# Tuning a nanobody against an EVE domain protein

A loop proline, flanked by a glutamate and a tryptophan, marks this site on an EVE domain-containing protein from Gammaproteobacteria. The binder is a 123-residue nanobody. All structures and outcomes here come from computed models, not measurements.

Target sequence: MAVWLLKTEPGEFSIDDLAERGSDGEPWNGIRNYQARNFLREMQVGDLVLIYHSACATPGIVGLAEVIRDAYPDPDALNPESRYFDPKSHADNIRWSLIDVRFLQKYSAPLSLKAIKAEPSLGEMKLVNSSRLSVSPVTEAEYQTLCSLLHVDAMGNALD

Starting nanobody: QVQLQESGGGLVQAGSSLRLACAATGSIGILDYMGWYRQAPGKQRGMVAIILSTGITYYADSVKGRFTISRDNAKNTVYLQMNSLKPEDTATYYCHAIDFGGGVPRKDRSYYWGQGTQVTVSS

Predicted complex (target, then binder):
């Protein structure tokens, strides 16, 4: 079971919007960075996903989701009316991928980017040193530290 | 405003076939993501089969080889051919569609559900 991080702007799609989708989940499409796309293609059903709110007053990790469908071709790549249209994609070779995620938990005490940057053991996180990357892996050691700072277990349940 | 109408459900014996249809009305665009979900009493709703506007399909493991999803984009209609039905296939089957809106996930993204059609498979 691997751990990943997805960035989203809460004004566009928040952890609460994801929670409203419930068990049906959400197709997470519109990724057009090659490194991020390659990370999507490494994801497996059951992998954990940290939801990060960007471009807001207090950027930070706000919740946990899980992958419920492995990477598949992004249909917007073939749609000329889409902002995410890709003229180099064709029906037999769609260059961009998406996954589906499902809400697991909203953290009662979100972990701010400021607090993450203040933690020395998280200094190598892609979130910290590759800030333009909207999809990134989280190591097991990083996840253990994040869970400790969030005061949750590995499945996002609050610790007593 | 898109409306989804399912048809083709019913009561059948194990080993039988059924064909579900879901017609989408009220929209002028091709729906990026259409499919069938099902819910048995006391269980969470789960994906059965998905078909993208591109024709690419995905199936739940429990139905692979038995169910076939197809779509007619000109009619905005999706079909589910269900063969070799088993009692564990008994559920309310819901048509689902998502209009990606030409972008990333957004709070105003359009999600559509049908009212559901009952499929009951007796042993």
């Amino acid at each position: 079971m691997a751990v990943w991080l997805l960035k989203t702007e809460p004004g566009e799609f928040s952890i609460d919007d994801l929670a409203e989708r419930g068990s049906d989940g959400e197709p997470w499409n519109g990724i057009r960075n090659y490194q991020a796309r390659n990370f999507l293609r490494e994801m497996q059903v059951g992998d954990l996903v940290l939801i990060y709110h960007s471009a807001c007053a207090t950027p930070g990790i706000v919740g946990l989701a899980e992958v419920i469908r492995d990477a598949y071709p992004d249909p917007d790549a073939l749609n000329p009316e889409s902002r995410y249209f890709d003229p180099k994609s064709h029906a037999d070779n769609i260059r961009w991928s998406l996954i589906d995620v499902r809400f697991l938990q909203k953290y009662s005490a979100p972990l701010s980017l400021k607090a993450i940057k203040a933690e020395p053991s998280l200094g190598e996180m892609k979130l910290v040193n590759s800030s333009r990357l909207s999809v990134s892996p989280v190591t097991e050691a990083e996840y253990q530290t994040l869970c400790s700072l969030l005061h949750v277990d590995a499945m996002g349940n609050a610790l007593d | 405003q898109v409306q989804l109408q399912e048809s083709g459900g019913g009561l059948v014996q194990a080993g039988s076939s059924l064909r579900l249809a879901c017609a989408a009305t009220g929209s002028i665009g091709i729906l990026d993501y259409m499919g069938w979900y099902r819910q048995a009493p006391g269980k969470q709703r789960g994906m059965v089969a998905i078909i993208l506007s591109t024709g690419i399909t995905y199936y739940a493991d429990s139905v692979k080889g038995r169910f076939t999803i197809s779509r007619d984009n000109a009619k905005n209609t999706v079909y589910l051919q269900m063969n070799s039905l088993k009692p564990e296939d008994t559920a309310t089957y819901y048509c689902h569609a998502i209009d990606f809106g030409g972008g990333v996930p957004r709070k105003d993204r359009s999600y559509y559900w049908g009212q559901g059609t009952q499929v009951t498979v007796s042993s």

Numbering is sequential along each chain, not an antibody scheme. Initially, binder Y33, I98 and F100 gather around that proline, target P27, while CDR2 lies along target Y72, P73 and P75. Each variant is compared with the parent sequence, meaning the best design so far.

## 1. Y111Q

Modelled with the target, Y111Q appears to be a weaker binder. In CDR3, Y111 rests against target R21 and E26 and hydrogen-bonds to E26, whereas glutamine only grazes them. The pose shifts and CDR2 loses packing on target Y72 and P75, suggesting that the ring helps seat the nanobody.

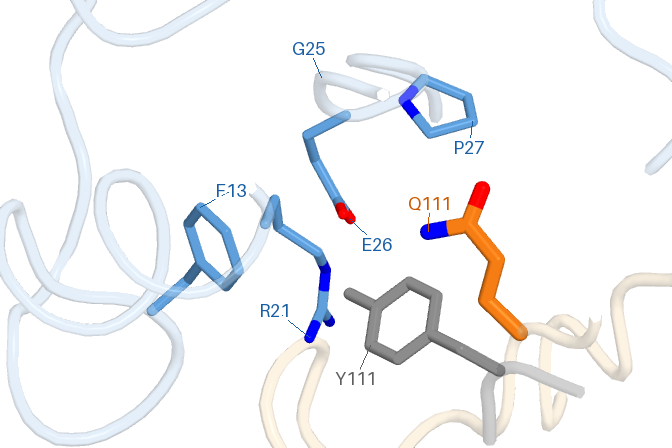
Y111Q near target R21, E26 and P27, with the old side chain gray, the new one orange and target residues blue. Only one of the repeated predictions is pictured each time, with dashes for its possible hydrogen bonds; only those that persist from model to model count as bonds in the text.

## 2. R109H

R109H is predicted to bind about as well as the parent sequence, which is kept. This CDR3 arginine forms a salt bridge with target E26 and hydrogen-bonds to target N29 and the P27 backbone. Histidine offers only a hydrogen bond to E26, but binder R106 gains packing on target F13 and W28, which may compensate.

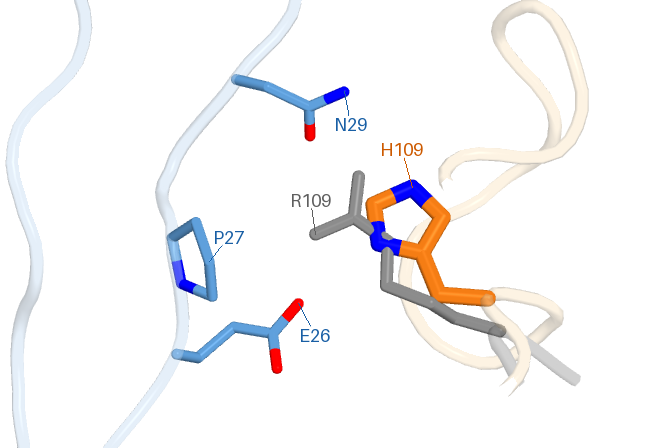
R109H beside target E26, P27 and N29.

## 3. Y111N

With Y111N, predicted recognition of the target deteriorates sharply. The model cannot place this variant reliably, so its contacts are unknown. Asparagine, like glutamine, probably cannot replace the ring's broad contact with target R21 and E26.

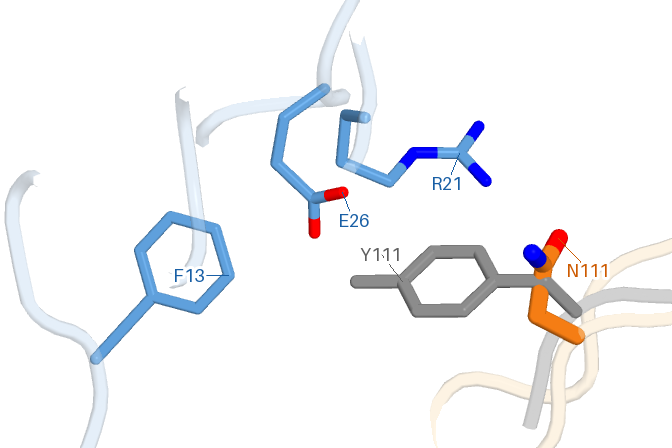
Y111N superimposed on the parent pose, near target F13, R21 and E26.

## 4. R106E

In the modelled complex, R106E looks like a much weaker binder. Either side chain at this CDR3 position merely brushes target E12 and F13, so the contacts do not explain the drop. One possibility is that a negative charge is unwelcome near target E12 and E26.

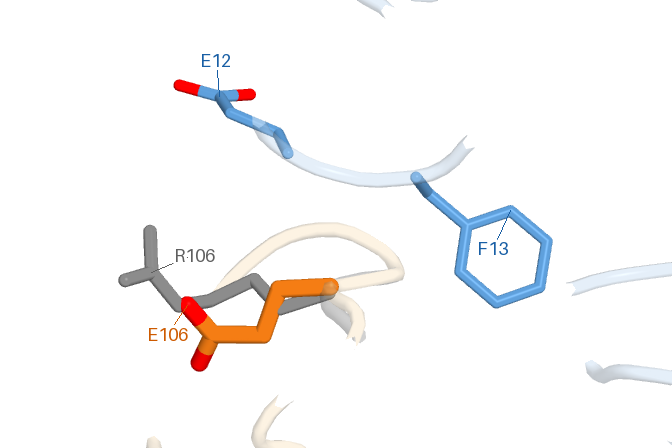
R106E beside target E12 and F13.

## 5. Y111K

Y111K is predicted to bind worse than the parent sequence. Lysine makes a salt bridge with target E26, but gives up the ring's packing and brings positive charge close to target R21. Binder Y33 also loses its packing on target P27. Tyrosine seems better suited to lying against this oppositely charged pair.

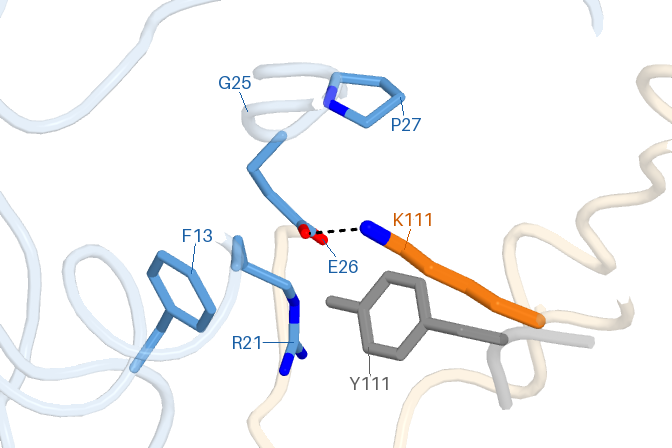
Y111K near target R21, E26 and P27.

## 6. P105Y

With P105Y, predicted recognition improves, and this becomes the parent sequence. The CDR3 proline sits against target F13, E26 and W28, while tyrosine lies against target E12 and R83. Binder R106 now reaches F13, E26 and the backbone of target P27, although binder G103 and V104 lose contacts. The benefit may come partly from making room for that arginine.

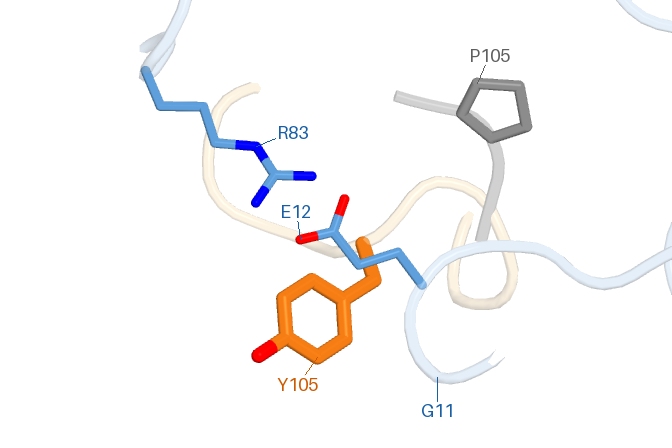
P105Y near target G11, E12 and R83, with the old binder superimposed on the new pose.

## 7. I56V/Y58F/S110G

Modelled with the target, I56V/Y58F/S110G appears to be a stronger binder, and all three substitutions carry forward. In CDR2, V56 keeps isoleucine's contact with target P73. F58 lies against target R69 and Y72, where the parent's tyrosine engages only R69. CDR3 position 110 has no steady contact before or after, and binder M47 loses its packing on R69. Better CDR2 packing is plausible, but no substitution can be credited individually.

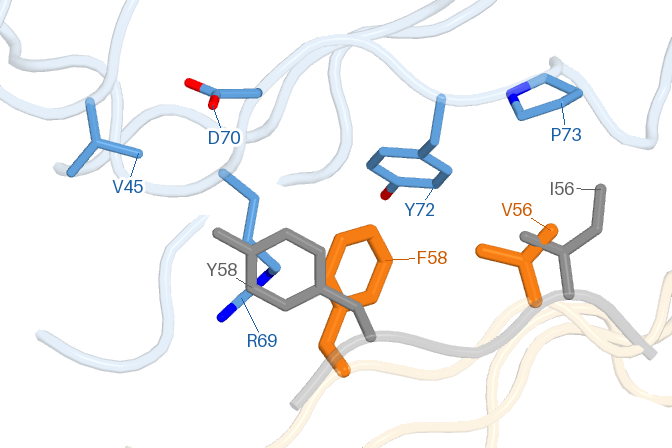
Y58F and I56V near target R69, Y72 and P73.

## 8. I98D

I98D is predicted to bind far worse than the parent sequence. In CDR3, I98 covers target P27, and the aspartate variant has no dependable pose. Placing a carboxylate against the nonpolar proline ring probably costs both hydration and hydrophobic contact.

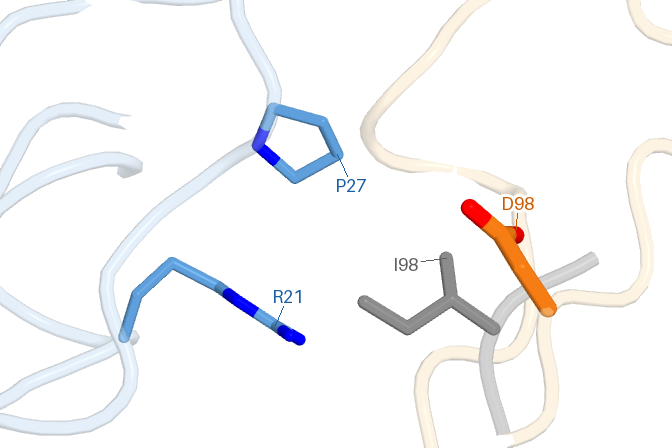
I98D beside target R21 and P27.

## 9. S53V

With S53V, predicted recognition is essentially unaltered, and serine stays. Both side chains only skim target P75, so this CDR2 position seems peripheral.

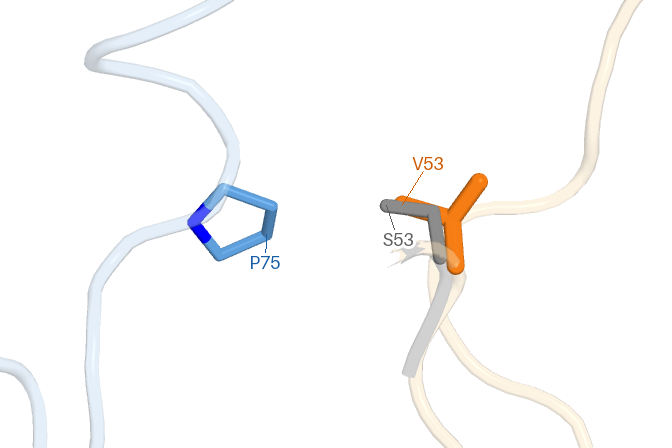
S53V beside target P75.

## 10. L52V

In the modelled complex, L52V looks like a stronger binder, and it joins the parent sequence. Leucine at this CDR2 position contacts target Y72, while valine fits against both Y72 and P75. Binder Y33 also gains packing on target D100. The shorter, beta-branched side chain may let the surfaces settle together more closely.

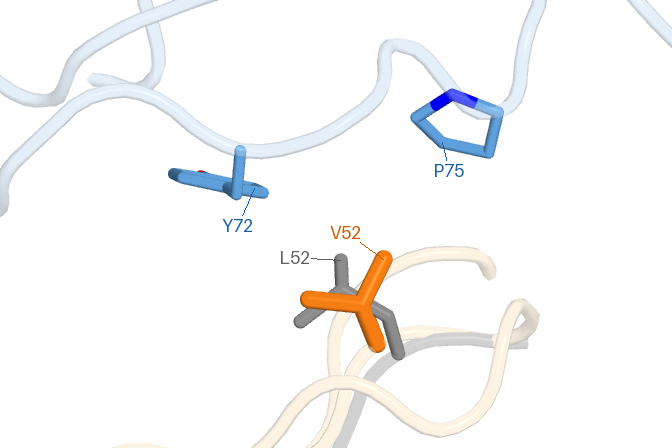
L52V beside target Y72 and P75.

## 11. V52F

V52F is predicted to bind far worse than the parent sequence. Phenylalanine keeps contact with target Y72 but loses P75. Binder Y33 also loses its hydrogen bonds to target R69 and D100, along with its packing on D100. Since valine outperforms both leucine and phenylalanine, space here is probably tight.

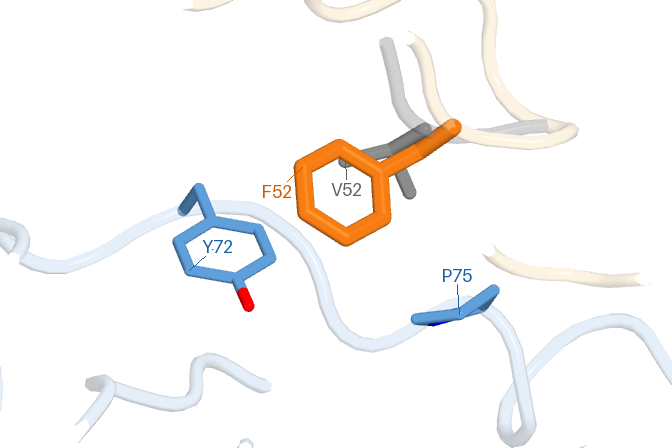
V52F beside target Y72 and P75.

## 12. Y105F/R106Q/R109I

With Y105F/R106Q/R109I, predicted recognition deteriorates greatly, and no reliable pose emerges. In the parent, binder Y105 touches target E12, and R106 lies across target F13, E26 and W28. Binder R106 and R109 each form a salt bridge with E26 and hydrogen-bond to target N29 and the P27 backbone. Losing that network is a likely cause, although the three substitutions cannot be separated.

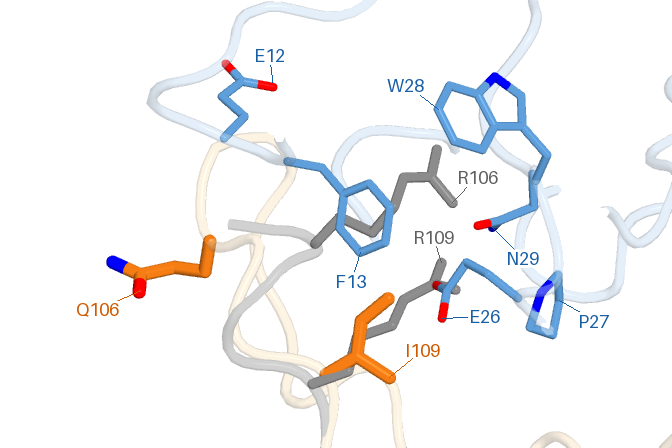
R106Q and R109I superimposed on the parent pose, near target F13, E26, P27, W28 and N29.

## 13. Y33F/F58N/Y105P

Modelled with the target, Y33F/F58N/Y105P appears to be a much weaker binder, with no trustworthy placement. Y33F removes the CDR1 hydroxyl that can bond to target R69 and D100. F58N removes the ring lying on target R69 and Y72, and Y105P reverses an earlier gain beside target E12. Any of these could contribute.

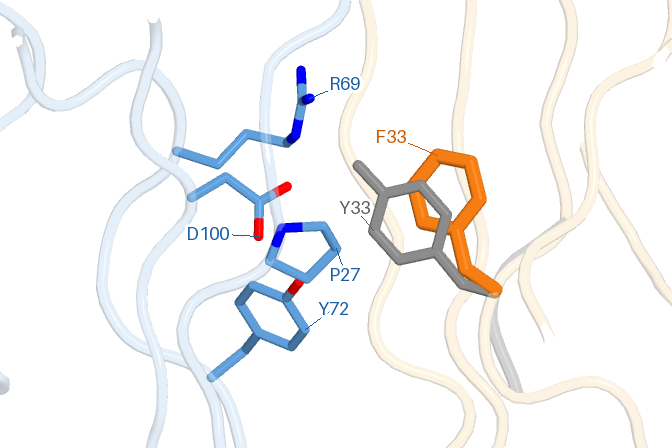
Y33F superimposed on the parent pose, near target P27, R69, Y72 and D100.

## 14. R106H

R106H is predicted to bind far worse than the parent sequence. Histidine holds none of arginine's contacts with target F13 or the E26 to N29 stretch. The pose shifts, and binder K107 and R109 lose hydrogen bonds to the backbone of target E12 and P27, respectively. Shorter and mostly neutral, histidine probably lacks the reach and charge this spot favors.

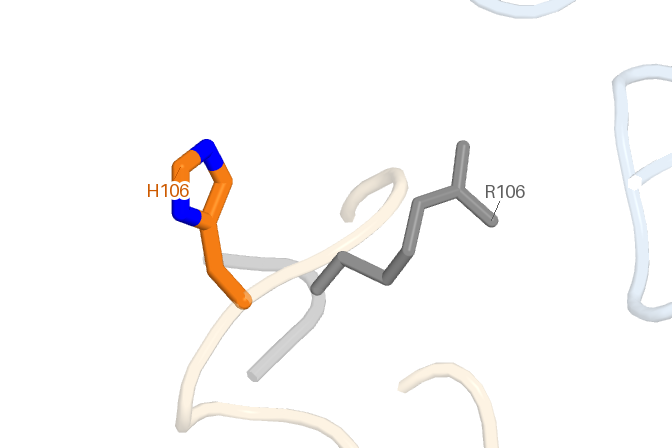
R106H with the old binder superimposed on the new pose and no target residue near enough to be drawn.

## 15. K107R

With K107R, predicted recognition stays about the same, so lysine is kept. This CDR3 lysine hydrogen-bonds to the backbone of target G11 and E12 and lies against E12, F13 and D17. Arginine adds a salt bridge with target D17 and a hydrogen bond to the P10 backbone, but drops the F13 packing. The added polar contacts bring no evident gain, perhaps because water competes for them.

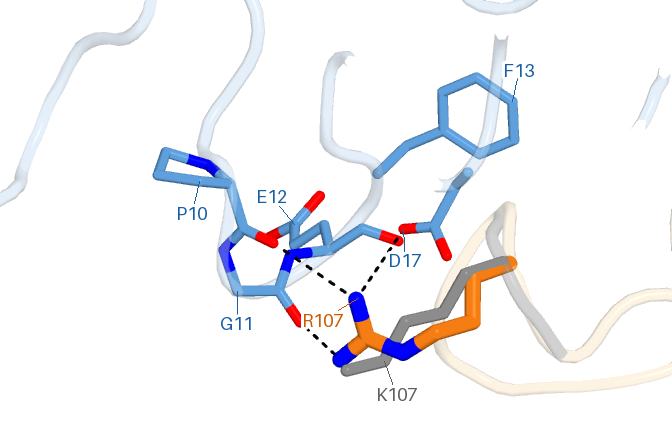
K107R near target P10, G11, E12, F13 and D17.

## What this target wants

The best design carries L52V/I56V/Y58F/P105Y/S110G. It is predicted to bind far better than the starting nanobody, with a confidently modelled interface.

Final sequence: QVQLQESGGGLVQAGSSLRLACAATGSIGILDYMGWYRQAPGKQRGMVAIIVSTGVTFYADSVKGRFTISRDNAKNTVYLQMNSLKPEDTATYYCHAIDFGGGVYRKDRGYYWGQGTQVTVSS

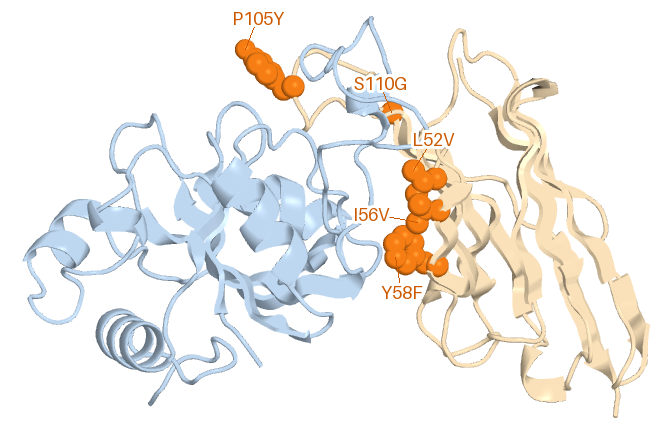
The whole final complex, with the target pale blue, the binder pale orange and side chains that differ from the start as orange spheres.

The predictions favor a binder that grips the target's E26 to N29 loop through CDR3. That means arginine at binder position 106, tyrosine beside it at 105, a hydrophobic side chain at 98 over target P27, and tyrosine at 111 against target R21 and E26. Binder positions 109 and 107 are more forgiving, accepting histidine and arginine respectively.

Along target R69 to P75, the models favor compact nonpolar packing, most clearly valine at binder position 52. Binder V56 and F58 are supported only as part of a group, and Y33 supplies hydrogen bonds to target R69 and D100.

On the binder, the predictions argue against bulk at 52, a carboxylate at 98, a return to proline at 105, loss of the positive charge at 106, and trading the ring at 111 for an amide or lysine.